# An antibody Fv against a putative Se/S carrier protein

The starting design is an antibody Fv that lays its heavy CDR-H3 loop along a strand of its target, a putative Se/S carrier protein-like domain-containing protein from Bacillota.

Target: MNLDSYYVATFYSTNYALKCEKILKTKNLNIKLIPVPRQVSSNCGLAARFSPECLSIFLDLCKEGTIEVEGVYSVEKDGKSLTFTELDLT

Starting design: VH: EVQLVESGGGLVQPGGSLRLSCAASGFPLSYKYIHWVRQAPGKGLEWVAEFLPKDGSIYYADSVKGRFTISADTSKNTAYLQMNSLRAEDTAVYYCARANLVITETQIRKRLAYWGQGTLVTVSS VL: DIQMTQSPSSLSASVGDRVTITCRASQSIDDALAWYQQKPGKAPKLLIYSADKLQSGVPSRFSGSRSGTDFTLTISSLQPEDFATYYCQQLFSLPSTFGQGTKVEIK

Computed backbone of the complex, before any changes:
């Protein structure tokens, strides 16, 4: 697994984050709730972190309305620096 | 679905006032950078203002500073551009746009990923 | 303020041509440059961000590059739907500024 890149999803509220976690447990996906990264402004303090292999499934769930997110960021690490790039959710 | 819809354009005399609306749907307005960009007929794009409703940070272009003010009503998920002391050179299609972010250790960089359809403001005698 | 000088102001081209449009920043803006396409009566559409990153849903014939303060948008093989006006925008510092635009017309 490439430890230098991953994805972070943010939520409108804690209830959305907890609902997402519940649904994702049934999908056996490697996705974990974390405190929202300090660099990212969000309406709630919880975010979901997941690896690149989960991205397409995660986005499909968003597109079909199964989970609702405030935003999704790709995270790249270069040395000690992190870059968060907001994905377009269309 | 993310959408932005501008409204409130029309014909106004020089020195008059007009308020534009930017109604957002598919996302909470308060957490996203909203930009106003205008385009005079047959001319290029001109950046007008940036607004983050969450913390109230606003930056205006010099051409409109002191005459235009931005506000939001979060209960209506709508941003407003109040335009006062209008001049002929303010004649343009006004767009609102939402930025998506690139966040580095030292900066928040933006790209205008979503645009409304625009609303026409004509300032003429 | 940072000035964006875009060239050419207009060009005529045929379907299948390789088209190159340039923007020069008056000072360093790192890679904080975006390219937009605009068709008559429509809102601008984002094509390229961070100088060379392709926006989701944009055809791969569009590409961007940077050399110092010089930025280039390239269309590798012009299509009929690519006849439009193109703008660069610096998003490095406020106030944000656009280039004056490049109109790409049918030859």
């Amino acid at each position: 697994m490439n430890l230098d890149s991953y994805y972070v999803a943010t939520f409108y509220s804690t209830n959305y984050a907890l609902k997402c976690e519940k649904i994702l447990k049934t999908k056996n996906l490697n996705i974990k709730l974390i405190p929202v990264p300090r660099q990212v402004s969000s309406n709630c303090g919880l975010a979901a972190r997941f690896s690149p292999e989960c991205l397409s499934i995660f986005l499909d769930l968003c597109k079909e309305g199964t989970i609702e997110v405030e935003g999704v960021y790709s995270v790249e690490k270069d040395g000690k620096s992190l870059t968060f790039t907001e994905l377009d959710l269309t | 679905e993310v959408q932005l819809v501008e409204s409130g354009g029309g014909l106004v005399q020089p020195g008059g006032s007009l308020r534009l609306s930017c109604a957002a749907s598919g996302f909470p307005l308060s957490y996203k950078y909203i930009h106003w960009v205008r385009q005079a007929p047959g001319k290029g794009l001109e950046w007008v203002a940036e607004f983050l409703p969450k913390d109230g940070s606003i930056y205006y272009a010099d051409s409109v500073k002191g005459r235009f003010t931005i506000s939001a009503d979060t209960s209506k998920n709508t941003a407003y551009l109040q335009m006062n002391s209008l001049r002929a050179e303010d004649t343009a299609v006004y767009y609102c746009a939402r930025a998506n972010l690139v966040i580095t250790e030292t900066q928040i960089r933006k790209r205008l990923a979503y645009w409304g359809q625009g609303t026409l403001v004509t300032v003429s005698s | 303020d940072i000035q964006m000088t875009q060239s050419p102001s207009s060009l005529s081209a045929s379907v299948g041509d390789r088209v190159t449009i340039t923007c020069r920043a008056s000072q360093s803006i790192d890679d904080a440059l975006a390219w937009y396409q605009q068709k008559p009566g429509k809102a601008p559409k984002l094509l390229i961000y961070s100088a060379d990153k392709l926006q989701s849903g944009v055809p791969s014939r569009f590409s961007g590059s940077r050399s110092g303060t010089d930025f280039t948008l390239t269309i590798s093989s012009l299509q009929p739907e690519d006849f439009a006006t193109y703008y660069c925008q610096q998003l490095f510092s406020l106030p944000s500024t656009f280039g004056q635009g490049t109109k790409v017309e049918i030859k």

Numbering is sequential along each chain. Heavy Leu101 and Ile103 form backbone hydrogen bonds with target Glu86 and Phe84, respectively. Heavy Lys32 and Arg98 form salt bridges with target Glu86, and heavy Arg111 with target Asp88, while heavy Pro28 rests against target Tyr12.

All structures and outcomes here are computed, not measured.

## Trial 1: heavy p.Lys54Leu + heavy p.Ala113His + light p.Ser56His

Problem: Are these changes predicted to make binding less effective?

Solution: Yes, far less effective than in the template, the best design so far. Originally, heavy Lys54 grazes target Ser41, and the other two residues graze target Asp88. The variant cannot be placed reliably, and no single change can be blamed.

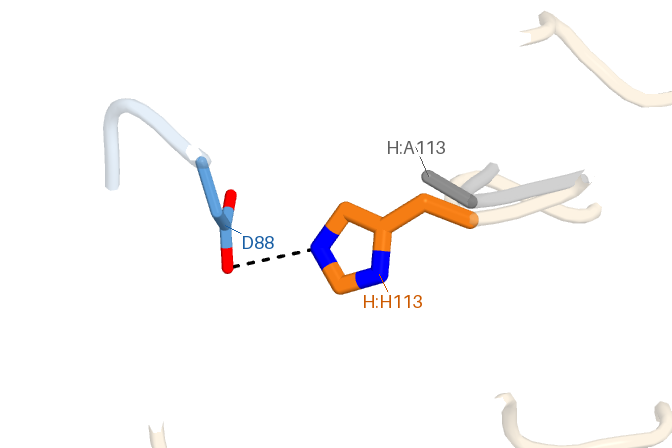
Heavy p.Ala113His near target Asp88, with the old side chain gray, the new one orange and target residues blue. The close-ups each come from a single predicted structure, whose polar contacts are dashed; the discussion ignores those that don't recur across predictions.

## Trial 2: heavy p.Ile103Leu

Problem: Does this change disrupt the modelled association?

Solution: No, it is essentially unaffected. Leucine keeps the backbone bond to target Phe84 and the packing against Val40, while trading side contacts with target Gln39 and Phe84 for Tyr73. Either aliphatic shape seems to fit. The template stays.

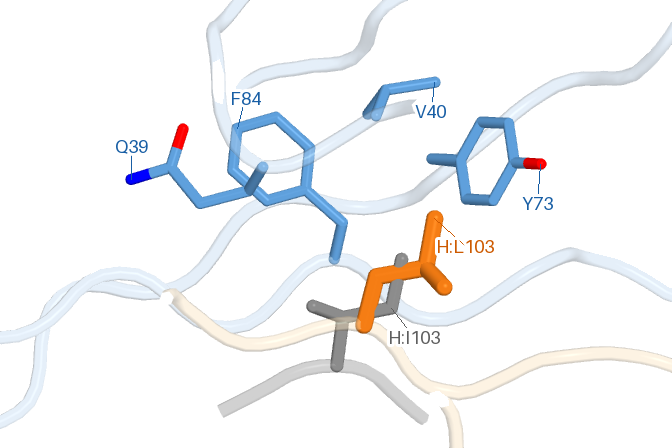
Heavy p.Ile103Leu with target Gln39, Val40, Tyr73 and Phe84.

## Trial 3: heavy p.Val102Ser + p.Thr104Tyr + p.Glu105His

Problem: True or false: this variant is predicted to bind less well than the template.

Solution: True, by a wide margin. In the template, these CDR-H3 residues line the target strand from Ser81 to Thr85. The variant finds no dependable placement, perhaps because the changes together disturb the strand pairing.

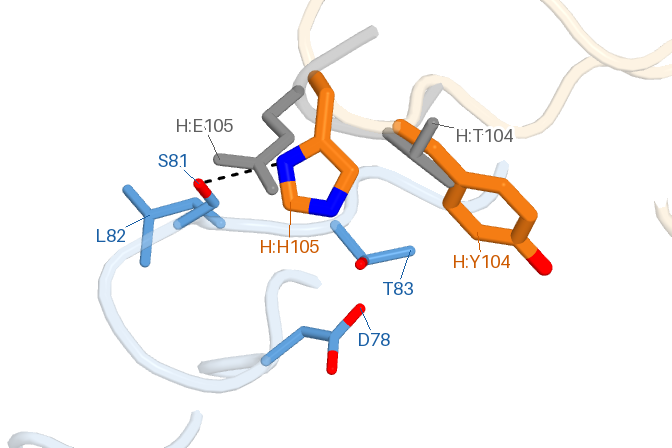
Heavy p.Thr104Tyr + p.Glu105His with target Asp78, Ser81, Leu82 and Thr83.

## Trial 4: heavy p.Gly56Asp

Problem: Predict the direction in which affinity shifts.

Solution: Neither direction; predicted affinity is about the same. Neither residue at this CDR-H2 position makes lasting contact with the target, and the template keeps glycine.

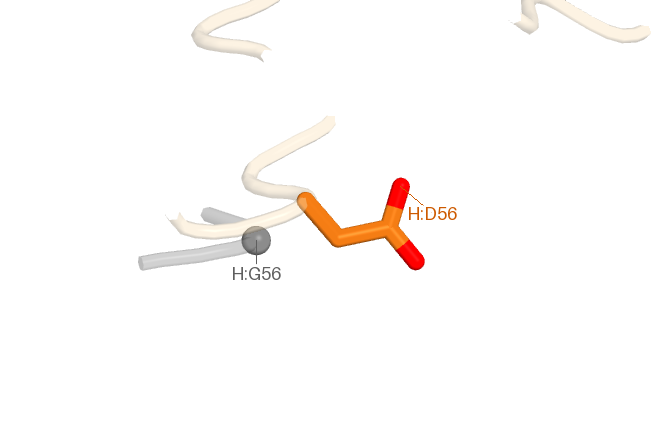
Heavy p.Gly56Asp, with no target residue near enough to draw.

## Trial 5: heavy p.Thr104Asn

Problem: Evaluate this variant: better binder, worse binder, or equivalent?

Solution: Equivalent, as modelled. Both small polar side chains only brush target Leu82 and Thr83. Heavy Ile103 loses its packing against target Phe84 at no evident cost. Threonine stays.

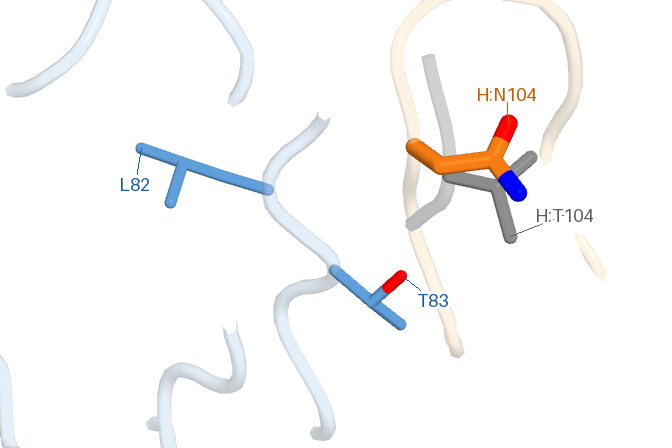
Heavy p.Thr104Asn beside target Leu82 and Thr83.

## Trial 6: heavy p.Lys32Tyr + p.Val102Asn + p.Tyr114Ile

Problem: In your view, is this a gain or a loss for binding?

Solution: A large predicted loss. In the template, heavy Lys32 pairs with target Glu86, heavy Val102 skims the strand, and heavy Tyr114 hydrogen-bonds to the backbone of target Leu89. Removing those polar links may matter, but the variant's position is too uncertain to tell.

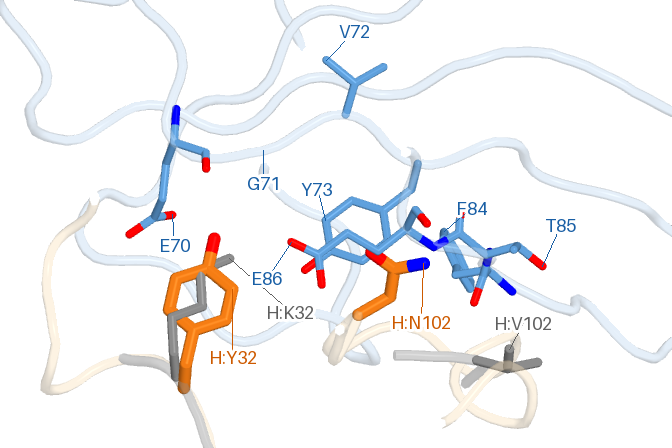
Heavy p.Lys32Tyr + p.Val102Asn laid onto the template's pose, near target Glu70 to Tyr73 and Phe84 to Glu86.

## Trial 7: heavy p.Phe27Gly

Problem: Is this change expected to make binding less effective?

Solution: No, about equally effective. Both residues make only glancing contact with target Tyr12, so this CDR-H1 ring appears to add little. The template is unchanged.

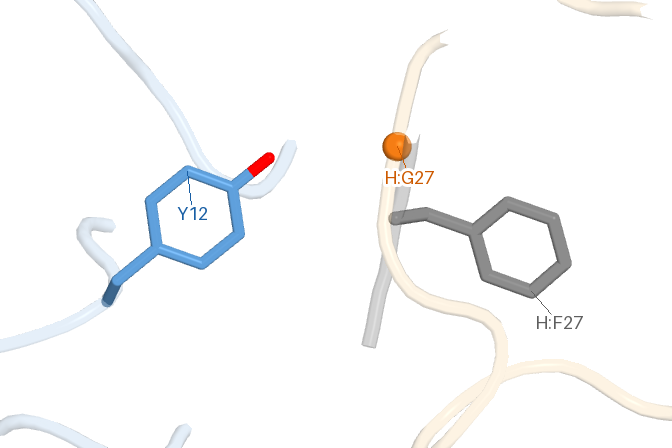
Heavy p.Phe27Gly near target Tyr12.

## Trial 8: heavy p.Phe27Tyr + p.Pro28Ser + p.Arg98Phe

Problem: Do these changes disrupt the predicted association?

Solution: No, it is about the same, and the template stays. Heavy position 98 loses its salt bridge to target Glu86, but heavy Tyr27 hydrogen-bonds to that glutamate and lies against target Leu89, possibly compensating. Heavy Ser28 maintains contact with target Tyr12.

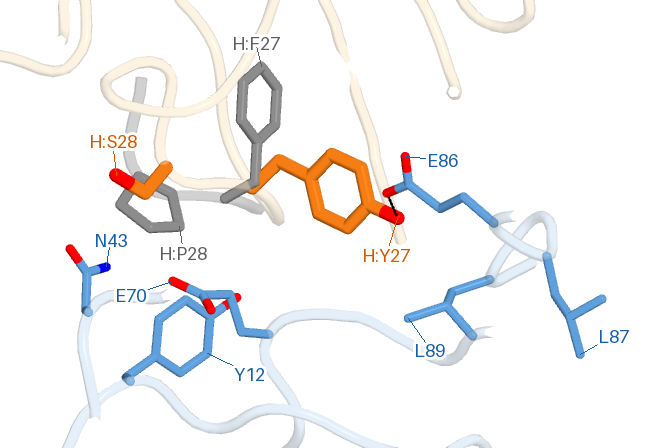
Heavy p.Phe27Tyr + p.Pro28Ser with target residues including Tyr12, Glu86 and Leu89.

## Trial 9: heavy p.Lys54Tyr

Problem: True or false: predicted binding falls below the template's.

Solution: True, far below. The variant has no trustworthy placement, which the lysine's faint contact with target Ser41 does not explain. Trial 1 also replaces this CDR-H2 lysine, so its charge or flexibility may matter.

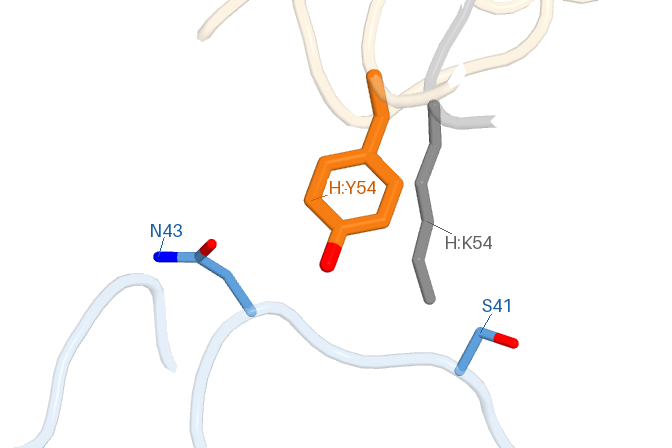
Heavy p.Lys54Tyr near target Ser41 and Asn43.

## Trial 10: light p.Tyr49Phe

Problem: Predict which way affinity moves.

Solution: Upward; predicted affinity rises, and this variant becomes the template. The framework tyrosine scarcely reaches target Thr85, whereas phenylalanine packs against it. Dropping the hydroxyl plausibly lets the ring settle closer. Heavy Tyr31 also gains contact with target Tyr12.

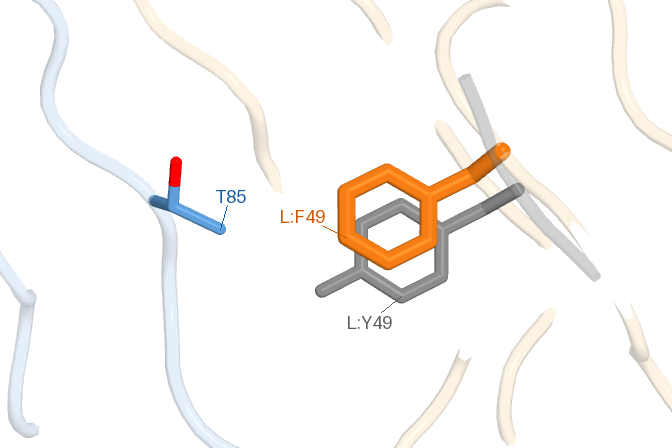
Light p.Tyr49Phe beside target Thr85.

## Trial 11: heavy p.Pro28Arg

Problem: Is this a better, worse or equivalent binder?

Solution: A better predicted binder, and the new template. Proline only rests on target Tyr12. Arginine keeps that contact and adds a backbone hydrogen bond there, packing and a hydrogen bond with target Tyr16, and a salt bridge with target Glu68. Its long, positively charged side chain seems suited to this aromatic and acidic patch.

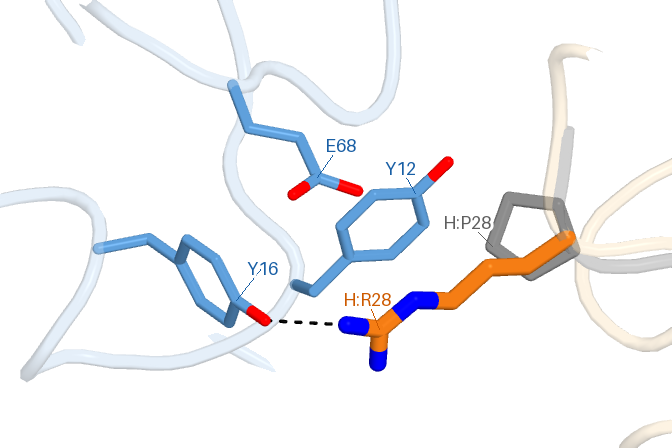
Heavy p.Pro28Arg with target Tyr12, Tyr16 and Glu68.

## Trial 12: heavy p.Tyr114Glu

Problem: Would you call this a gain or a loss for binding?

Solution: A predicted loss. Tyrosine lies against target Asp88 and bonds to the backbone of target Leu89. Glutamate instead puts a negative charge beside that aspartate, probably repelling it. Heavy Arg98 also loses its salt bridge to target Glu86.

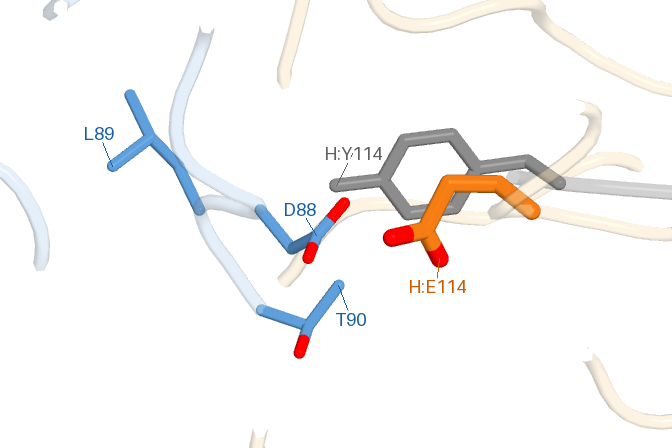
Heavy p.Tyr114Glu with target Asp88, Leu89 and Thr90.

## Trial 13: heavy p.Asp55Glu + p.Arg109Gln + p.Tyr114Arg

Problem: Do these changes render modelled binding less effective?

Solution: No, far more effective, and all three enter the template. Heavy Arg114 trades tyrosine's bond to target Leu89 for a salt bridge with target Asp88. Heavy Glu55 now just reaches target Ser41, while heavy position 109 still has no steady contact.

Elsewhere, heavy Arg98 pairs with target Asp88, heavy Lys54 pairs with target Glu70, and heavy Val2 meets target Thr90, although a backbone bond to target Tyr12 and contacts with target Asn43 disappear. Better charge matching is a plausible cause, but no change is tested alone.

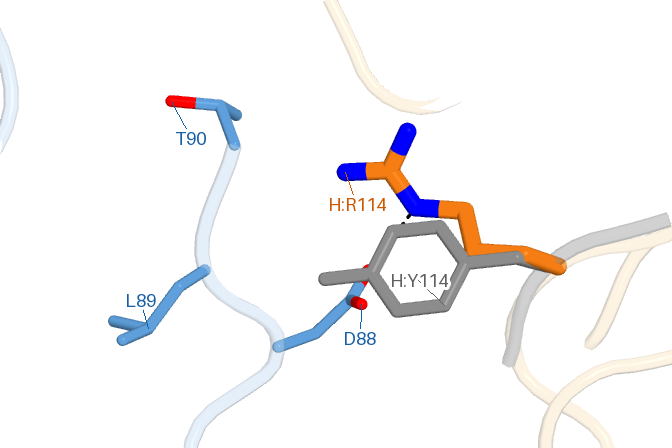
Heavy p.Tyr114Arg with target Asp88, Leu89 and Thr90.

## Trial 14: heavy p.Arg98Glu

Problem: Does this change disrupt the computed association?

Solution: Yes, severely. Arginine pairs with target Asp88 and bonds to the backbone of target Leu89. Glutamate loses both links and faces target Glu86 and Asp88. Since neutral phenylalanine is tolerated in trial 8, albeit in a different setting, repulsion is a likely factor.

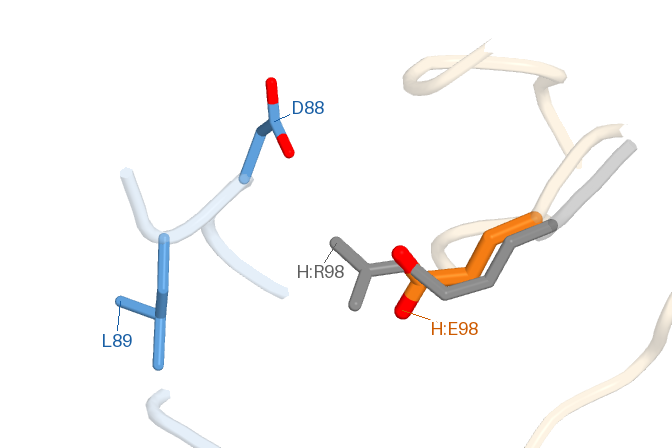
Heavy p.Arg98Glu near target Asp88 and Leu89.

## Trial 15: light p.Ser56Ile

Problem: True or false: this variant is expected to bind less well.

Solution: False; predicted binding is about equal. Either side chain at this CDR-L2 position merely skims target Asp88, and serine stays.

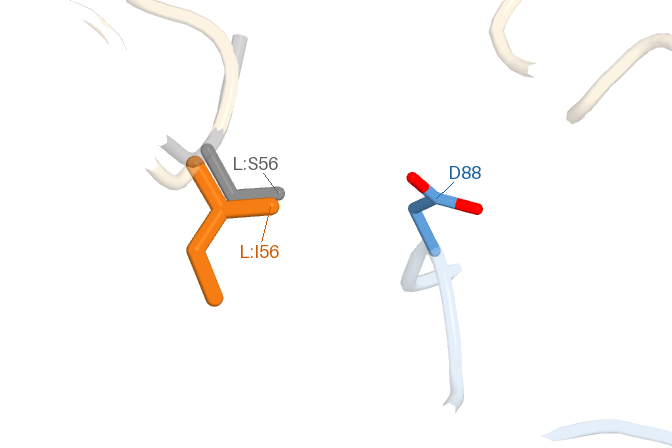
Light p.Ser56Ile near target Asp88.

## Trial 16: heavy p.Glu55Leu

Problem: Predict the direction in which affinity shifts.

Solution: Downward; predicted affinity drops sharply. Leucine loses glutamate's slight contact with target Ser41, and heavy Arg98 loses its links to target Asp88 and Leu89. The local contacts do not explain so large an effect.

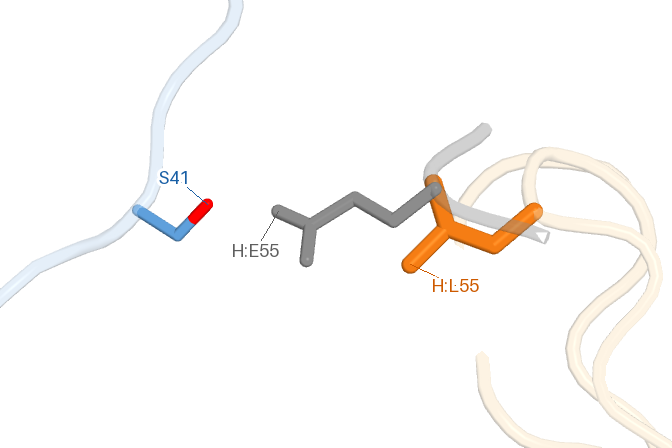
Heavy p.Glu55Leu with target Ser41.

## The final design

The best design comes from trial 13 and is predicted to bind far better than the start. It carries light p.Tyr49Phe and heavy p.Pro28Arg + p.Asp55Glu + p.Arg109Gln + p.Tyr114Arg.

Final design: VH: EVQLVESGGGLVQPGGSLRLSCAASGFRLSYKYIHWVRQAPGKGLEWVAEFLPKEGSIYYADSVKGRFTISADTSKNTAYLQMNSLRAEDTAVYYCARANLVITETQIQKRLARWGQGTLVTVSS VL: DIQMTQSPSSLSASVGDRVTITCRASQSIDDALAWYQQKPGKAPKLLIFSADKLQSGVPSRFSGSRSGTDFTLTISSLQPEDFATYYCQQLFSLPSTFGQGTKVEIK

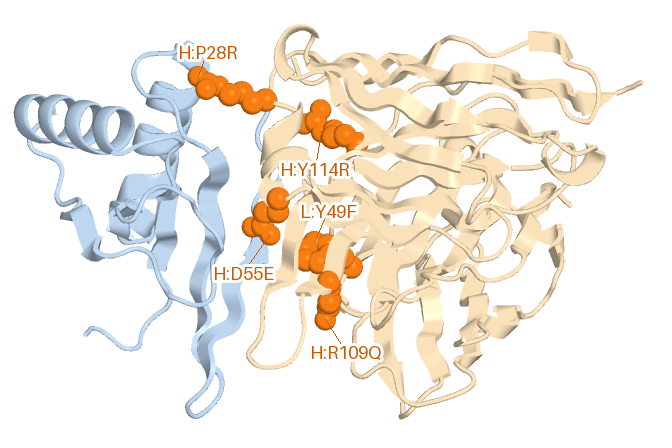
The final complex, with the target pale blue, the binder pale orange and side chains that differ from the start as orange spheres.

## What this target wants

The predictions favor a CDR-H3 backbone paired with target Phe84 and Glu86, with isoleucine or leucine at heavy 103 against target Val40. Around this core, they favor positive side chains facing acids: heavy Lys32 at target Glu86, heavy Lys54 at target Glu70, heavy Arg98 and Arg114 at target Asp88, and heavy Arg28 at target Glu68 and the nearby tyrosines. Light Phe49 supplies nonpolar packing against target Thr85.

They disfavor glutamate at heavy 98 or 114, tyrosine at heavy 54 and leucine at heavy 55. The last two suggest caution in changing charged CDR-H2 residues, even where they hardly reach the target.